Mutating a minibinder against a DUF493 domain-containing protein

The target is a DUF493 domain-containing protein from a Bacteroidota bacterium.

Target sequence: MTKNNGSNGKSNLFKKQGPSQPVDMQGQNLKFPVTFNLKAVMTGTRFDDDNKQDIVSVFMKLDIAYTYLDKKISKNGTYTSFTYKVTLGSKNQMYKMYEELRTIENLKFAL

Starting binder sequence: MEETVRELLRLFRRMQRTFERDEEEYYRALSRFLELFERARREASPDEYYSIIGRLIELSQNN

Folding the sequences together gives this model.
């Protein structure tokens, strides 16, 4: 098998063979589809509907199935948590979801 | 990195246990969790980072 085209196969990910992290990574080996409760903790003074729209826009863009479950406002009003049950169909969709969620400026944490 | 992951998981489980019952402790744990999570995001390899996310998702499947 001497074709180089894909040197590396077309699996062209460039095989890195380098970084060898022997990760016993249950998380890396999630069985998809995976369903879990995602909590998005948000700050600021925007209306709930606007905040939910930002979150849901990520799900819709990536075709992620979701169901809104609950909201909780902290005692001093600094944080509002929105909880969604989400189903991720692939590792790629998981990576993209977290990349997109990170672009939401007033989202303090989502997982 | 293994110790950081262990601590992240410990904090995340504490966040899950306190979310409804002890708001002060939830936000204290969240604050420390975010500190470590941001460090992991900057310092871990991409594979390690996404593995951490996957483990957190596994914890969220059971709740």
């Amino acid at each position: 098998m001497t074709k180089n085209n894909g040197s590396n196969g077309k699996s062209n990910l460039f095989k890195k063979q380098g970084p060898s992290q022997p990760v016993d990574m249950q998380g890396q080996n999630l069985k998809f589809p995976v369903t879990f409760n995602l909590k998005a903790v948000m700050t600021g003074t925007r209306f709930d509907d606007d905040n939910k729209q930002d979150i849901v826009s990520v799900f819709m863009k990536l075709d992620i199935a979701y169901t809104y479950l609950d909201k909780k406002i902290s005692k001093n009003g600094t944080y509002t948590s929105f909880t969604y049950k989400v189903t991720l169909g692939s590792k790629n969709q998981m990576y993209k979801m977290y990349e997109e969620l990170r672009t939401i400026e007033n989202l303090k944490f989502a997982l | 990195m293994e110790e950081t992951v262990r601590e992240l998981l410990r904090l995340f489980r504490r966040m899950q246990r306190t979310f409804e019952r002890d708001e002060e402790e939830y936000y204290r744990a969240l604050s420390r969790f975010l500190e470590l999570f941001e460090r992991a995001r900057r310092e871990a390899s991409p594979d390690e980072y996404y593995s951490i996310i996957g483990r957190l998702i596994e914890l969220s499947q059971n709740n």

All structures and binding effects described here come from computational prediction, not laboratory measurement.

Trial 1. With the starting binder as the parent, what does p.Tyr27Glu in helix 2 do?

Prediction: Predicted affinity rises, and this variant becomes the parent. Tyr27 rested against target loop residues Ser74 and Tyr79. Glutamate keeps the Tyr79 contact and adds a hydrogen bond, its carboxylate being a natural partner for a tyrosine hydroxyl. The binder also resettles, bringing its Phe19 against target Ile73 and Ser74 and into a backbone hydrogen bond with Lys75. Either effect could underlie the gain.

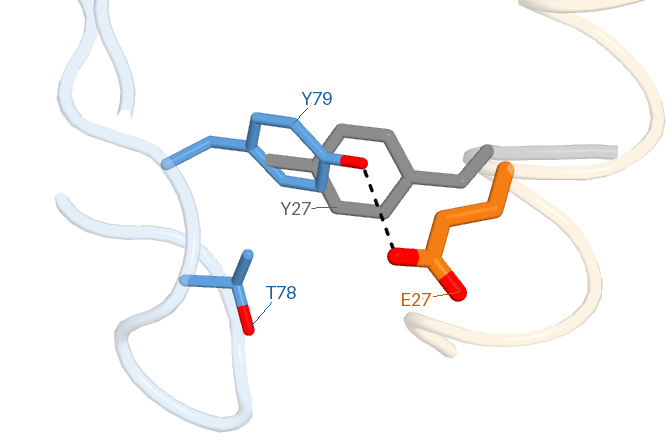
Binder mutation p.Tyr27Glu near target Thr78 and Tyr79, with the old side chain gray, the new one orange and target residues blue. The close-ups each come from a single predicted structure, whose polar contacts are dashed; the discussion ignores those that don't recur across predictions.

Trial 2. How does the parent respond to p.Phe19Thr, p.Phe33Met and p.Ile53Ala, one in each helix?

Prediction: The variant underperforms badly in silico and is dropped. No reliable bound structure emerges, so its contacts are unknown. In the parent, Phe19 lies across target Lys72 to Ser74 and Tyr79 to Ser81, Phe33 meets target Phe109, and Ile53 grazes the target. Losing the broad Phe19 ring is a plausible cause, though it is not tested alone.

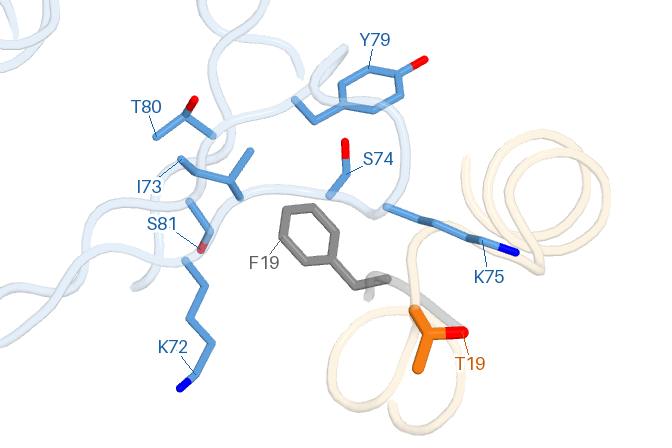
Mutation p.Phe19Thr, overlaid on the parent's pose, near target Lys72 to Lys75 and Tyr79 to Ser81.

Trial 3. What follows from p.Arg42Ile in helix 2 and p.Ala44Val in the next loop?

Prediction: Predicted affinity is essentially unchanged, so the parent stays. Neither position holds a lasting contact with the target before or after, which probably explains why greasier side chains achieve little here.

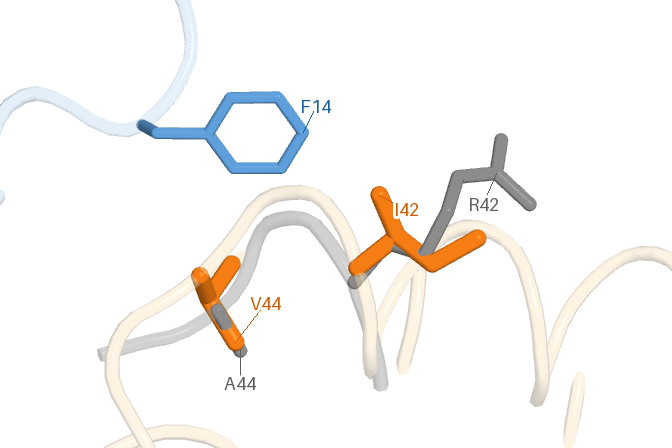
Mutations p.Ala44Val and p.Arg42Ile, with target Phe14.

Trial 4. What happens with p.Tyr50Val and p.Ile57Lys in helix 3?

Prediction: The variant performs about like the parent in silico and is not kept. Valine retains the tyrosine's contacts with target Lys91, Met94 and Tyr95. Lys57 preserves the contact with target Phe36 and hydrogen-bonds to the backbone of Asn37 and Leu111, but binder Gln61 loses its hold on target Phe36 and Asn37. Gains and losses may cancel.

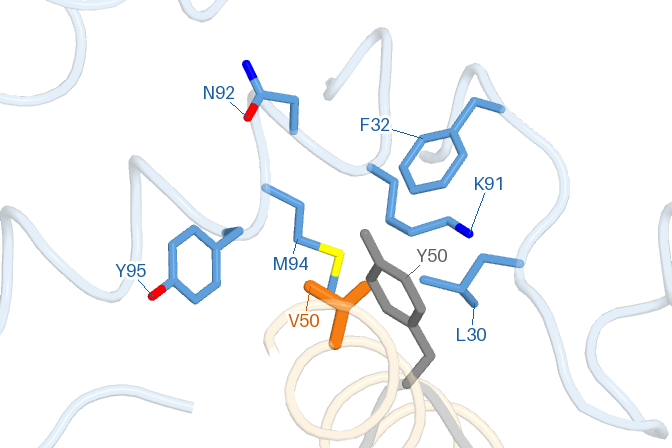
Mutation p.Tyr50Val near target Lys91, Met94 and Tyr95.

Trial 5. How do p.Glu24Ala and p.Phe37Leu, both in helix 2, affect the design?

Prediction: The pair is predicted to boost binding, and both pass into the new parent. Neither position engages the target consistently in either form, so direct contacts do not explain this. The binder does reposition: its Phe12 reaches target Leu111, its Arg41 forms a salt bridge with target Glu99, and its Tyr50 trades target Lys91 for Tyr98.

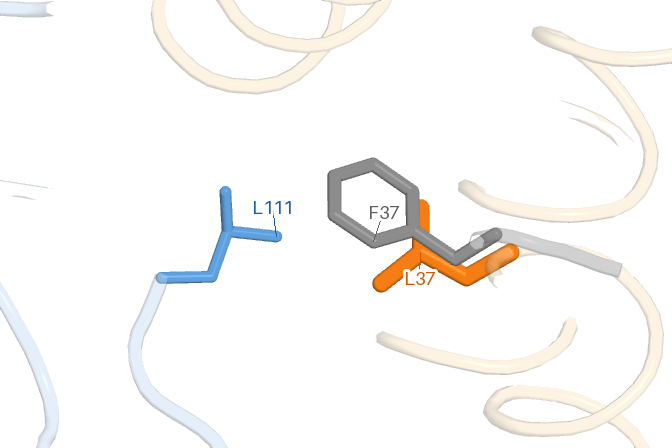
Mutation p.Phe37Leu, with target Leu111.

Trial 6. What comes of p.Arg41Tyr in helix 2, p.Ala44Gly in the following loop and p.Glu58Ile in helix 3?

Prediction: This variant outperforms the parent in silico and replaces it. Arg41 paired with target Glu99 but sat near the equally positive Arg102. Tyrosine lies against both and hydrogen-bonds to Glu99 without that repulsion. Ile58 extends the glutamate's contact with target Leu30 to Gln28 and Asn29, while position 44 stays clear of the target. Charge relief and wider packing may both help, but their shares cannot be separated.

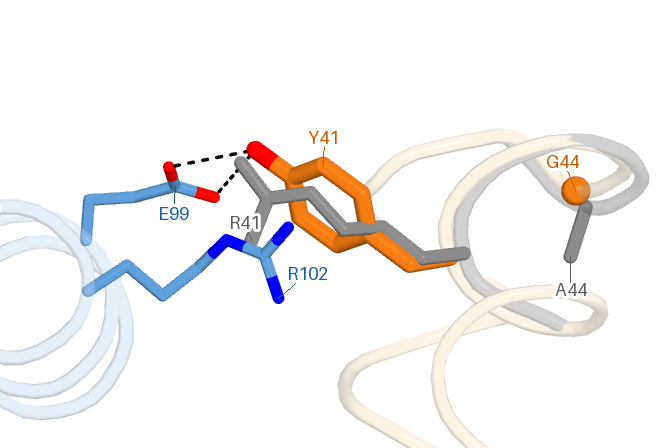
Mutations p.Arg41Tyr and p.Ala44Gly, with target Glu99 and Arg102.

Trial 7. What is the effect of p.Arg6Asn, p.Tyr41Ile and p.Tyr50Phe, in helices 1, 2 and 3 respectively?

Prediction: Predicted affinity falls sharply, and the parent is retained. Ile41 no longer reaches target Glu99 or Arg102. Phe50 keeps target Met94 but leaves Tyr95, Tyr98 and Glu99 for Phe32 and Lys91. Position 6 makes no lasting contact either way. Removing both hydroxyls that bonded to Glu99 may loosen the grip on this target helix.

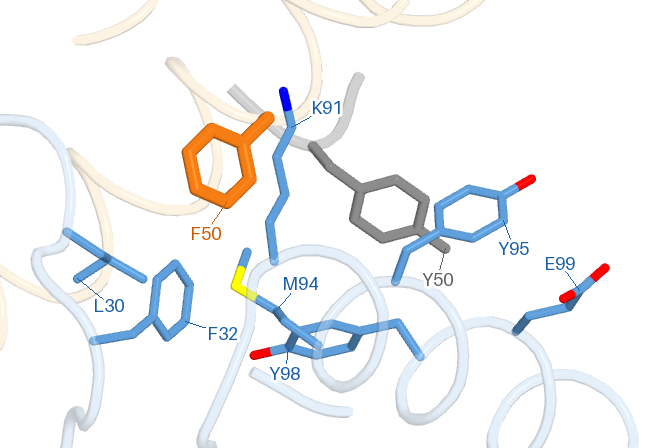
Mutation p.Tyr50Phe among target Phe32, Lys91, Met94, Tyr95, Tyr98 and Glu99.

Trial 8. How does p.Phe12His in helix 1 fare alongside p.Pro46Ala and p.Tyr49His in helix 3?

Prediction: The set is predicted to diminish binding and is discarded. His12 still meets target Phe109 and Leu111, but a polar ring probably suits that oily patch less well. Ala46 loses the proline's contact with target Tyr95, and position 49 only skims target Arg102 in both forms. The binder also moves, and its Glu23 loses a hydrogen bond to the target Lys75 backbone.

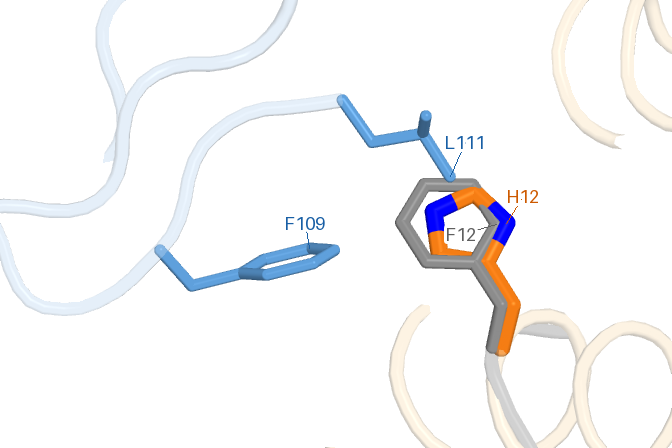
Mutation p.Phe12His beside target Phe109 and Leu111.

Trial 9. What about p.Phe12Leu, p.Tyr41Arg and p.Pro46Lys, spread over the three helices?

Prediction: Predicted affinity holds level, and the parent is unchanged. Leu12 gives up target Phe109 but keeps a hydrophobic contact with Leu111. Arg41 again sits near the positive target Arg102, and both it and binder Tyr50 lack the parent's hydrogen bonds to target Glu99. Lys46, however, keeps the target Tyr95 contact and forms a salt bridge with Glu99, which may compensate. Tyr41 thus appears replaceable in this setting.

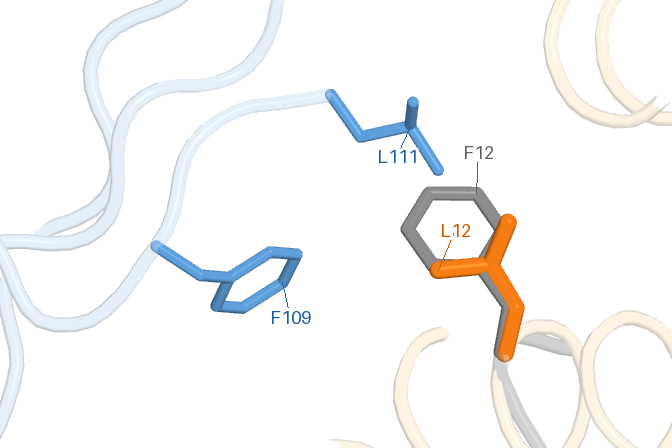
Mutation p.Phe12Leu, with target Phe109 and Leu111.

Trial 10. What results from p.Arg6Gln and p.Met15Lys in helix 1, plus p.Tyr49Phe in helix 3?

Prediction: A steep fall in predicted affinity rules these out. Lys15 still touches target Phe109, but brings a charge to where methionine offered a nonpolar surface, a likely cost. The binder changes position, and its Phe12 slips off Phe109. Position 6 remains out of contact, and position 49 loses only a faint brush with target Arg102.

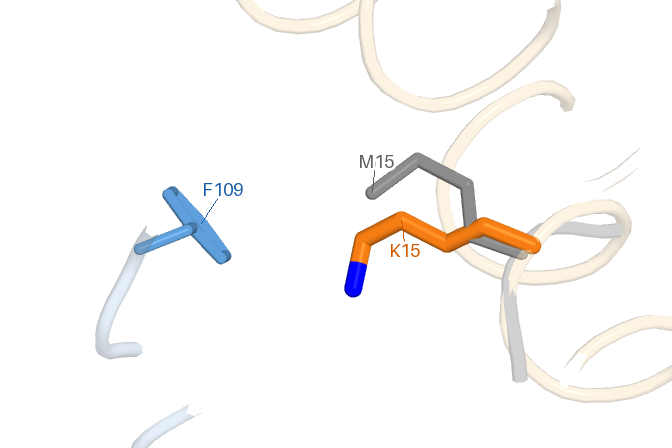
Mutation p.Met15Lys beside target Phe109.

Trial 11. How does the design take p.Phe19Gly in helix 1 with p.Glu27Asp and p.Phe33Met in helix 2?

Prediction: It underperforms by a wide margin in silico, and none is adopted. Glycine forfeits the whole footprint of Phe19. The shorter Asp27 leaves target Tyr79 for Ser74 and the Lys75 backbone, while Met33 leaves target Phe109 and just grazes Leu111. The binder reorients, probably because its holds on both the loop and the hydrophobic patch are disturbed.

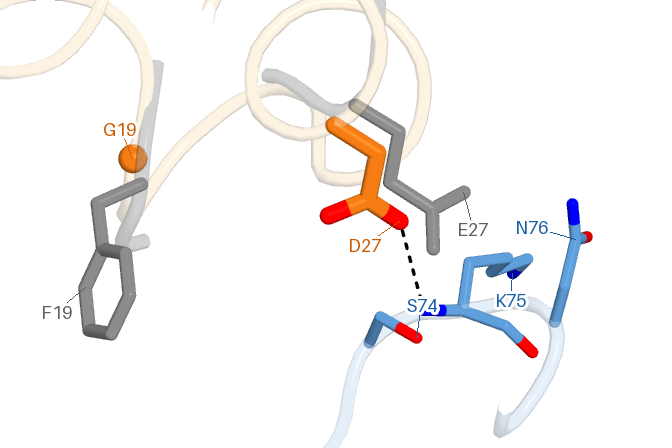
Mutations p.Phe19Gly and p.Glu27Asp near target Ser74, Lys75 and Asn76.

Trial 12. What happens when p.Arg21Ala, in the first loop, joins p.Tyr26Phe and p.Glu38Ala in helix 2?

Prediction: No clear change in binding is predicted, and the parent stands. Position 21 only brushes target Lys75 either way. Phe26 rests on target Tyr79 as tyrosine did, suggesting the hydroxyl is dispensable. Ala38 gives up a salt bridge to target Arg102 at little apparent cost.

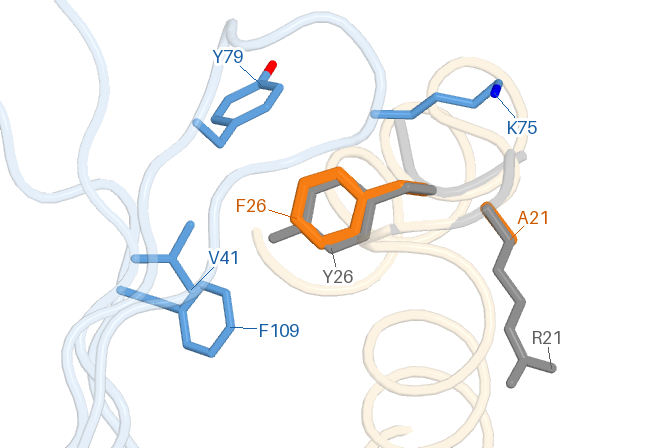
Mutations p.Tyr26Phe and p.Arg21Ala, with target Lys75, Tyr79 and Phe109.

Trial 13. What do p.Tyr26Lys and p.Leu34Val in helix 2 do together with p.Gly54Ala in helix 3?

Prediction: They are predicted to diminish binding greatly and are left behind. Unlike phenylalanine, Lys26 loses target Tyr79, hinting that a ring matters here. Val34 still touches target Lys108 and Phe109, and Ala54 presses on target Leu30, which glycine only skimmed. The added methyl may alter the fit, since the binder tilts away from its usual pose and its Phe12 and Met15 both leave Phe109.

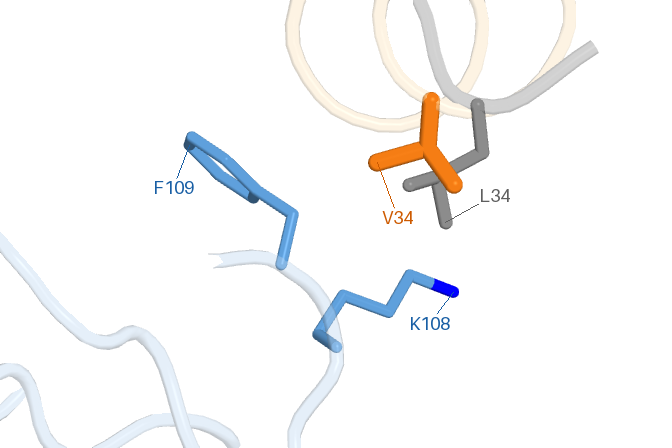
Mutation p.Leu34Val beside target Lys108 and Phe109.

Trial 14. What is the outcome of p.Asp22Phe in the first loop and p.Leu30Phe in helix 2?

Prediction: The variant does far worse in silico and is rejected. Its placement on the target is too uncertain for contacts to be read. In the parent, Asp22 hardly meets target Lys75, while binder Leu30 fits between target Tyr79 and Phe109. A ring may be too bulky for that space, though losing an aspartate that could stabilize the start of helix 2 may also matter.

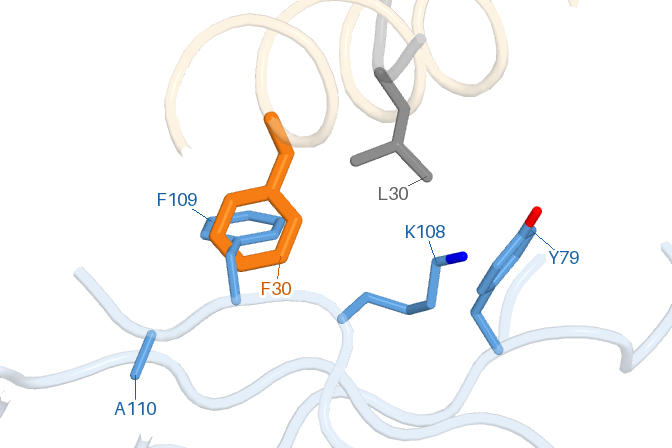
Mutation p.Leu30Phe, overlaid on the parent's pose, near target Tyr79, Lys108 and Phe109.

Trial 15. How do p.Glu2Lys, p.Phe33Tyr and p.Leu56Ile, in helices 1, 2 and 3, compare with the parent?

Prediction: Predicted affinity falls, so the parent remains. Lys2 loses a marginal contact with target Met25. Tyr33 still meets target Phe109 and Ile56 still meets Leu111, so the contacts offer little explanation. An added hydroxyl or altered branching might fit this hydrophobic patch less well, and binder Gln61 does lose its hydrogen bond to the target Asn37 backbone.

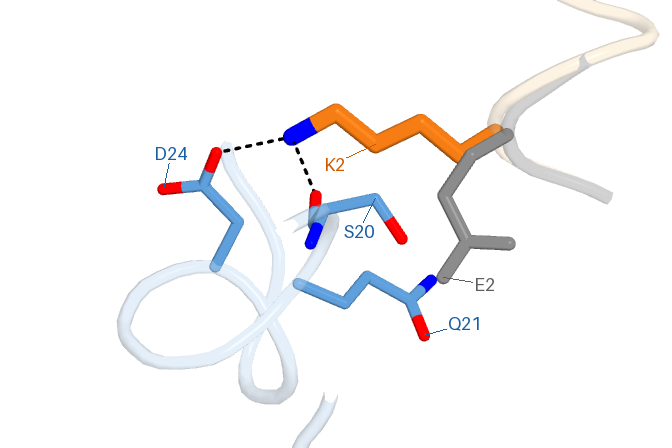
Mutation p.Glu2Lys, with target Ser20, Gln21 and Asp24.

Trial 16. What follows from p.Gln16Arg, p.Leu34Ala and p.Pro46Arg, again one per helix?

Prediction: This combination underperforms in silico and is set aside. Position 16 only skims target Lys39 in both forms, and Arg46 keeps the target Tyr95 contact. The clearest loss is at position 34, where alanine is too short to reach target Lys108 and Phe109, making it the likeliest contributor.

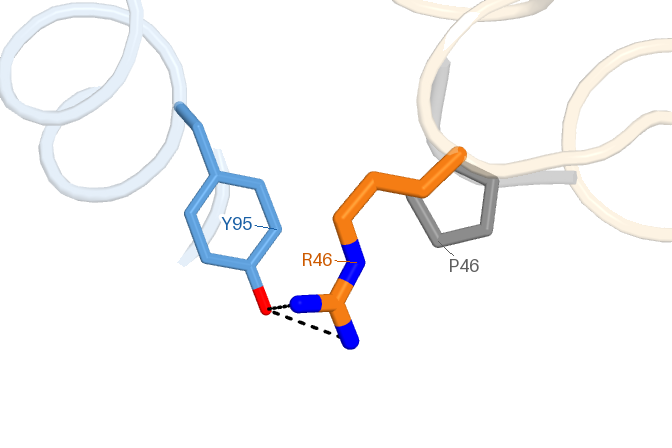
Mutation p.Pro46Arg beside target Tyr95.

Trial 17. What is the effect of p.Glu2Ile and p.Arg6Met, early in helix 1?

Prediction: Predicted affinity stays about the same, as does the parent. Glu2 only brushed target Met25, Arg6 had no lasting partner, and neither replacement finds one. This end of the helix appears to contribute little.

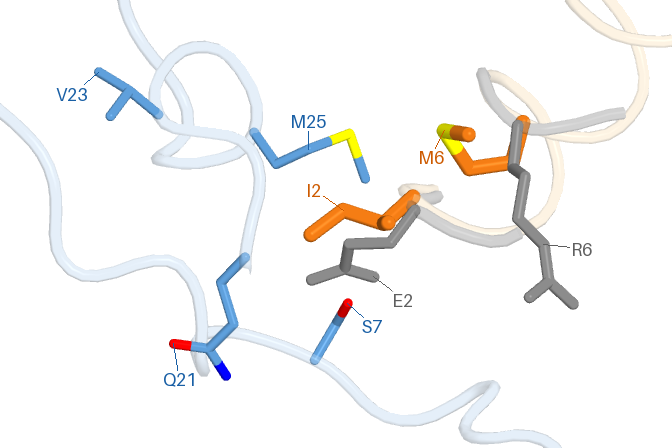
Mutations p.Glu2Ile and p.Arg6Met, with target Gln21, Val23 and Met25.

Trial 18. How does the parent fare with p.Glu20Tyr in the first loop, p.Glu38Gln in helix 2 and p.Ile57Tyr in helix 3?

Prediction: Predicted affinity drops heavily, and the mutations are not kept. Tyr20 still touches target Lys72 but offers no complementary charge. Gln38 loses the salt bridge to target Arg102, a loss tolerated in trial 12. Tyr57 adds target Val34 to Leu30 and Phe36, yet the binder is displaced and its Phe19 leaves target Thr80 and Ser81. Since the flexible Lys57 was tolerated earlier, the rigid ring may be the problem.

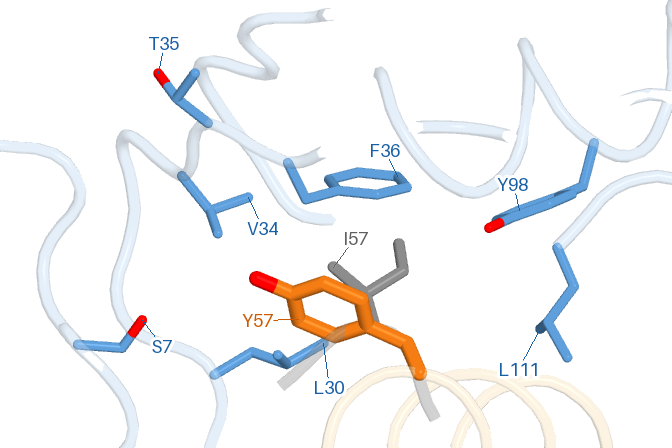
Mutation p.Ile57Tyr among target Leu30, Val34 and Phe36.

Trial 19. What comes of p.Phe19Pro in helix 1 and p.Ile53Met in helix 3?

Prediction: The pair is predicted to diminish binding severely, and the parent is kept. Pro19 preserves the backbone hydrogen bond to target Lys75, but of the ring's other contacts only Ser74 survives. Met53 keeps target Tyr98 and loses Leu111, and the binder sits differently. Every variant lacking Phe19 fares far worse in silico, which suggests that its ring is an anchor, although other mutations always accompany its removal.

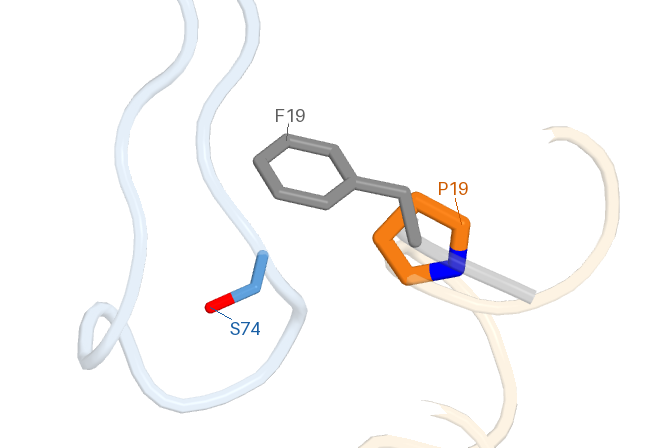
Mutation p.Phe19Pro beside target Ser74.

The best design overall comes from trial 6 and far outperforms the starting binder in silico, with a confidently modelled interface. It carries p.Glu24Ala, p.Tyr27Glu, p.Phe37Leu, p.Arg41Tyr, p.Ala44Gly and p.Glu58Ile.

Final binder sequence: MEETVRELLRLFRRMQRTFERDEAEYERALSRFLELLERAYREGSPDEYYSIIGRLIILSQNN

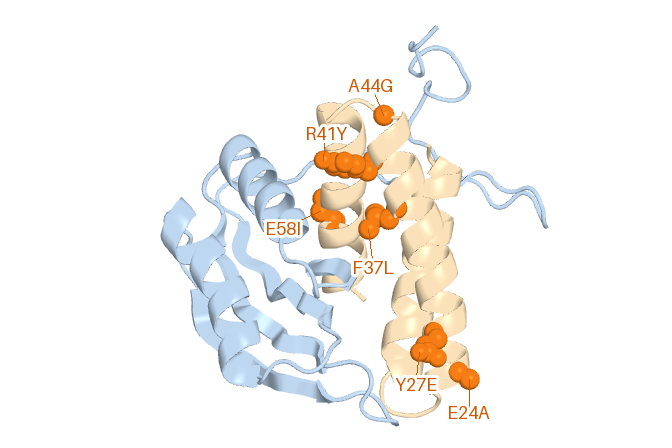
The final complex, with the target pale blue, the binder pale orange and side chains that differ from the start as orange spheres.

Along target Lys72 to Ser81, the predictions favor a broad aromatic ring at binder position 19, a ring at 26, and glutamates at 23 and 27 for hydrogen bonding. Around target Phe109 and Leu111, they favor nonpolar binder residues: phenylalanine or leucine at 12, with Met15, Leu30, Phe33, Leu34, Ile53 and Leu56. The target helix bearing Tyr95 and Glu99 appears to suit packing plus a polar partner for Glu99, supplied by binder Tyr41 and Tyr50 or perhaps Lys46. Binder Ile57, Ile58 and Gln61 complete the interface near target Leu30 and Phe36.

The predictions disfavor shrinking binder positions 19 or 34, placing charged or polar groups against target Phe109, and introducing rings at binder positions 30 or 57. Most of these preferences are inferred from mutations made in combination, and only p.Tyr27Glu is assessed alone.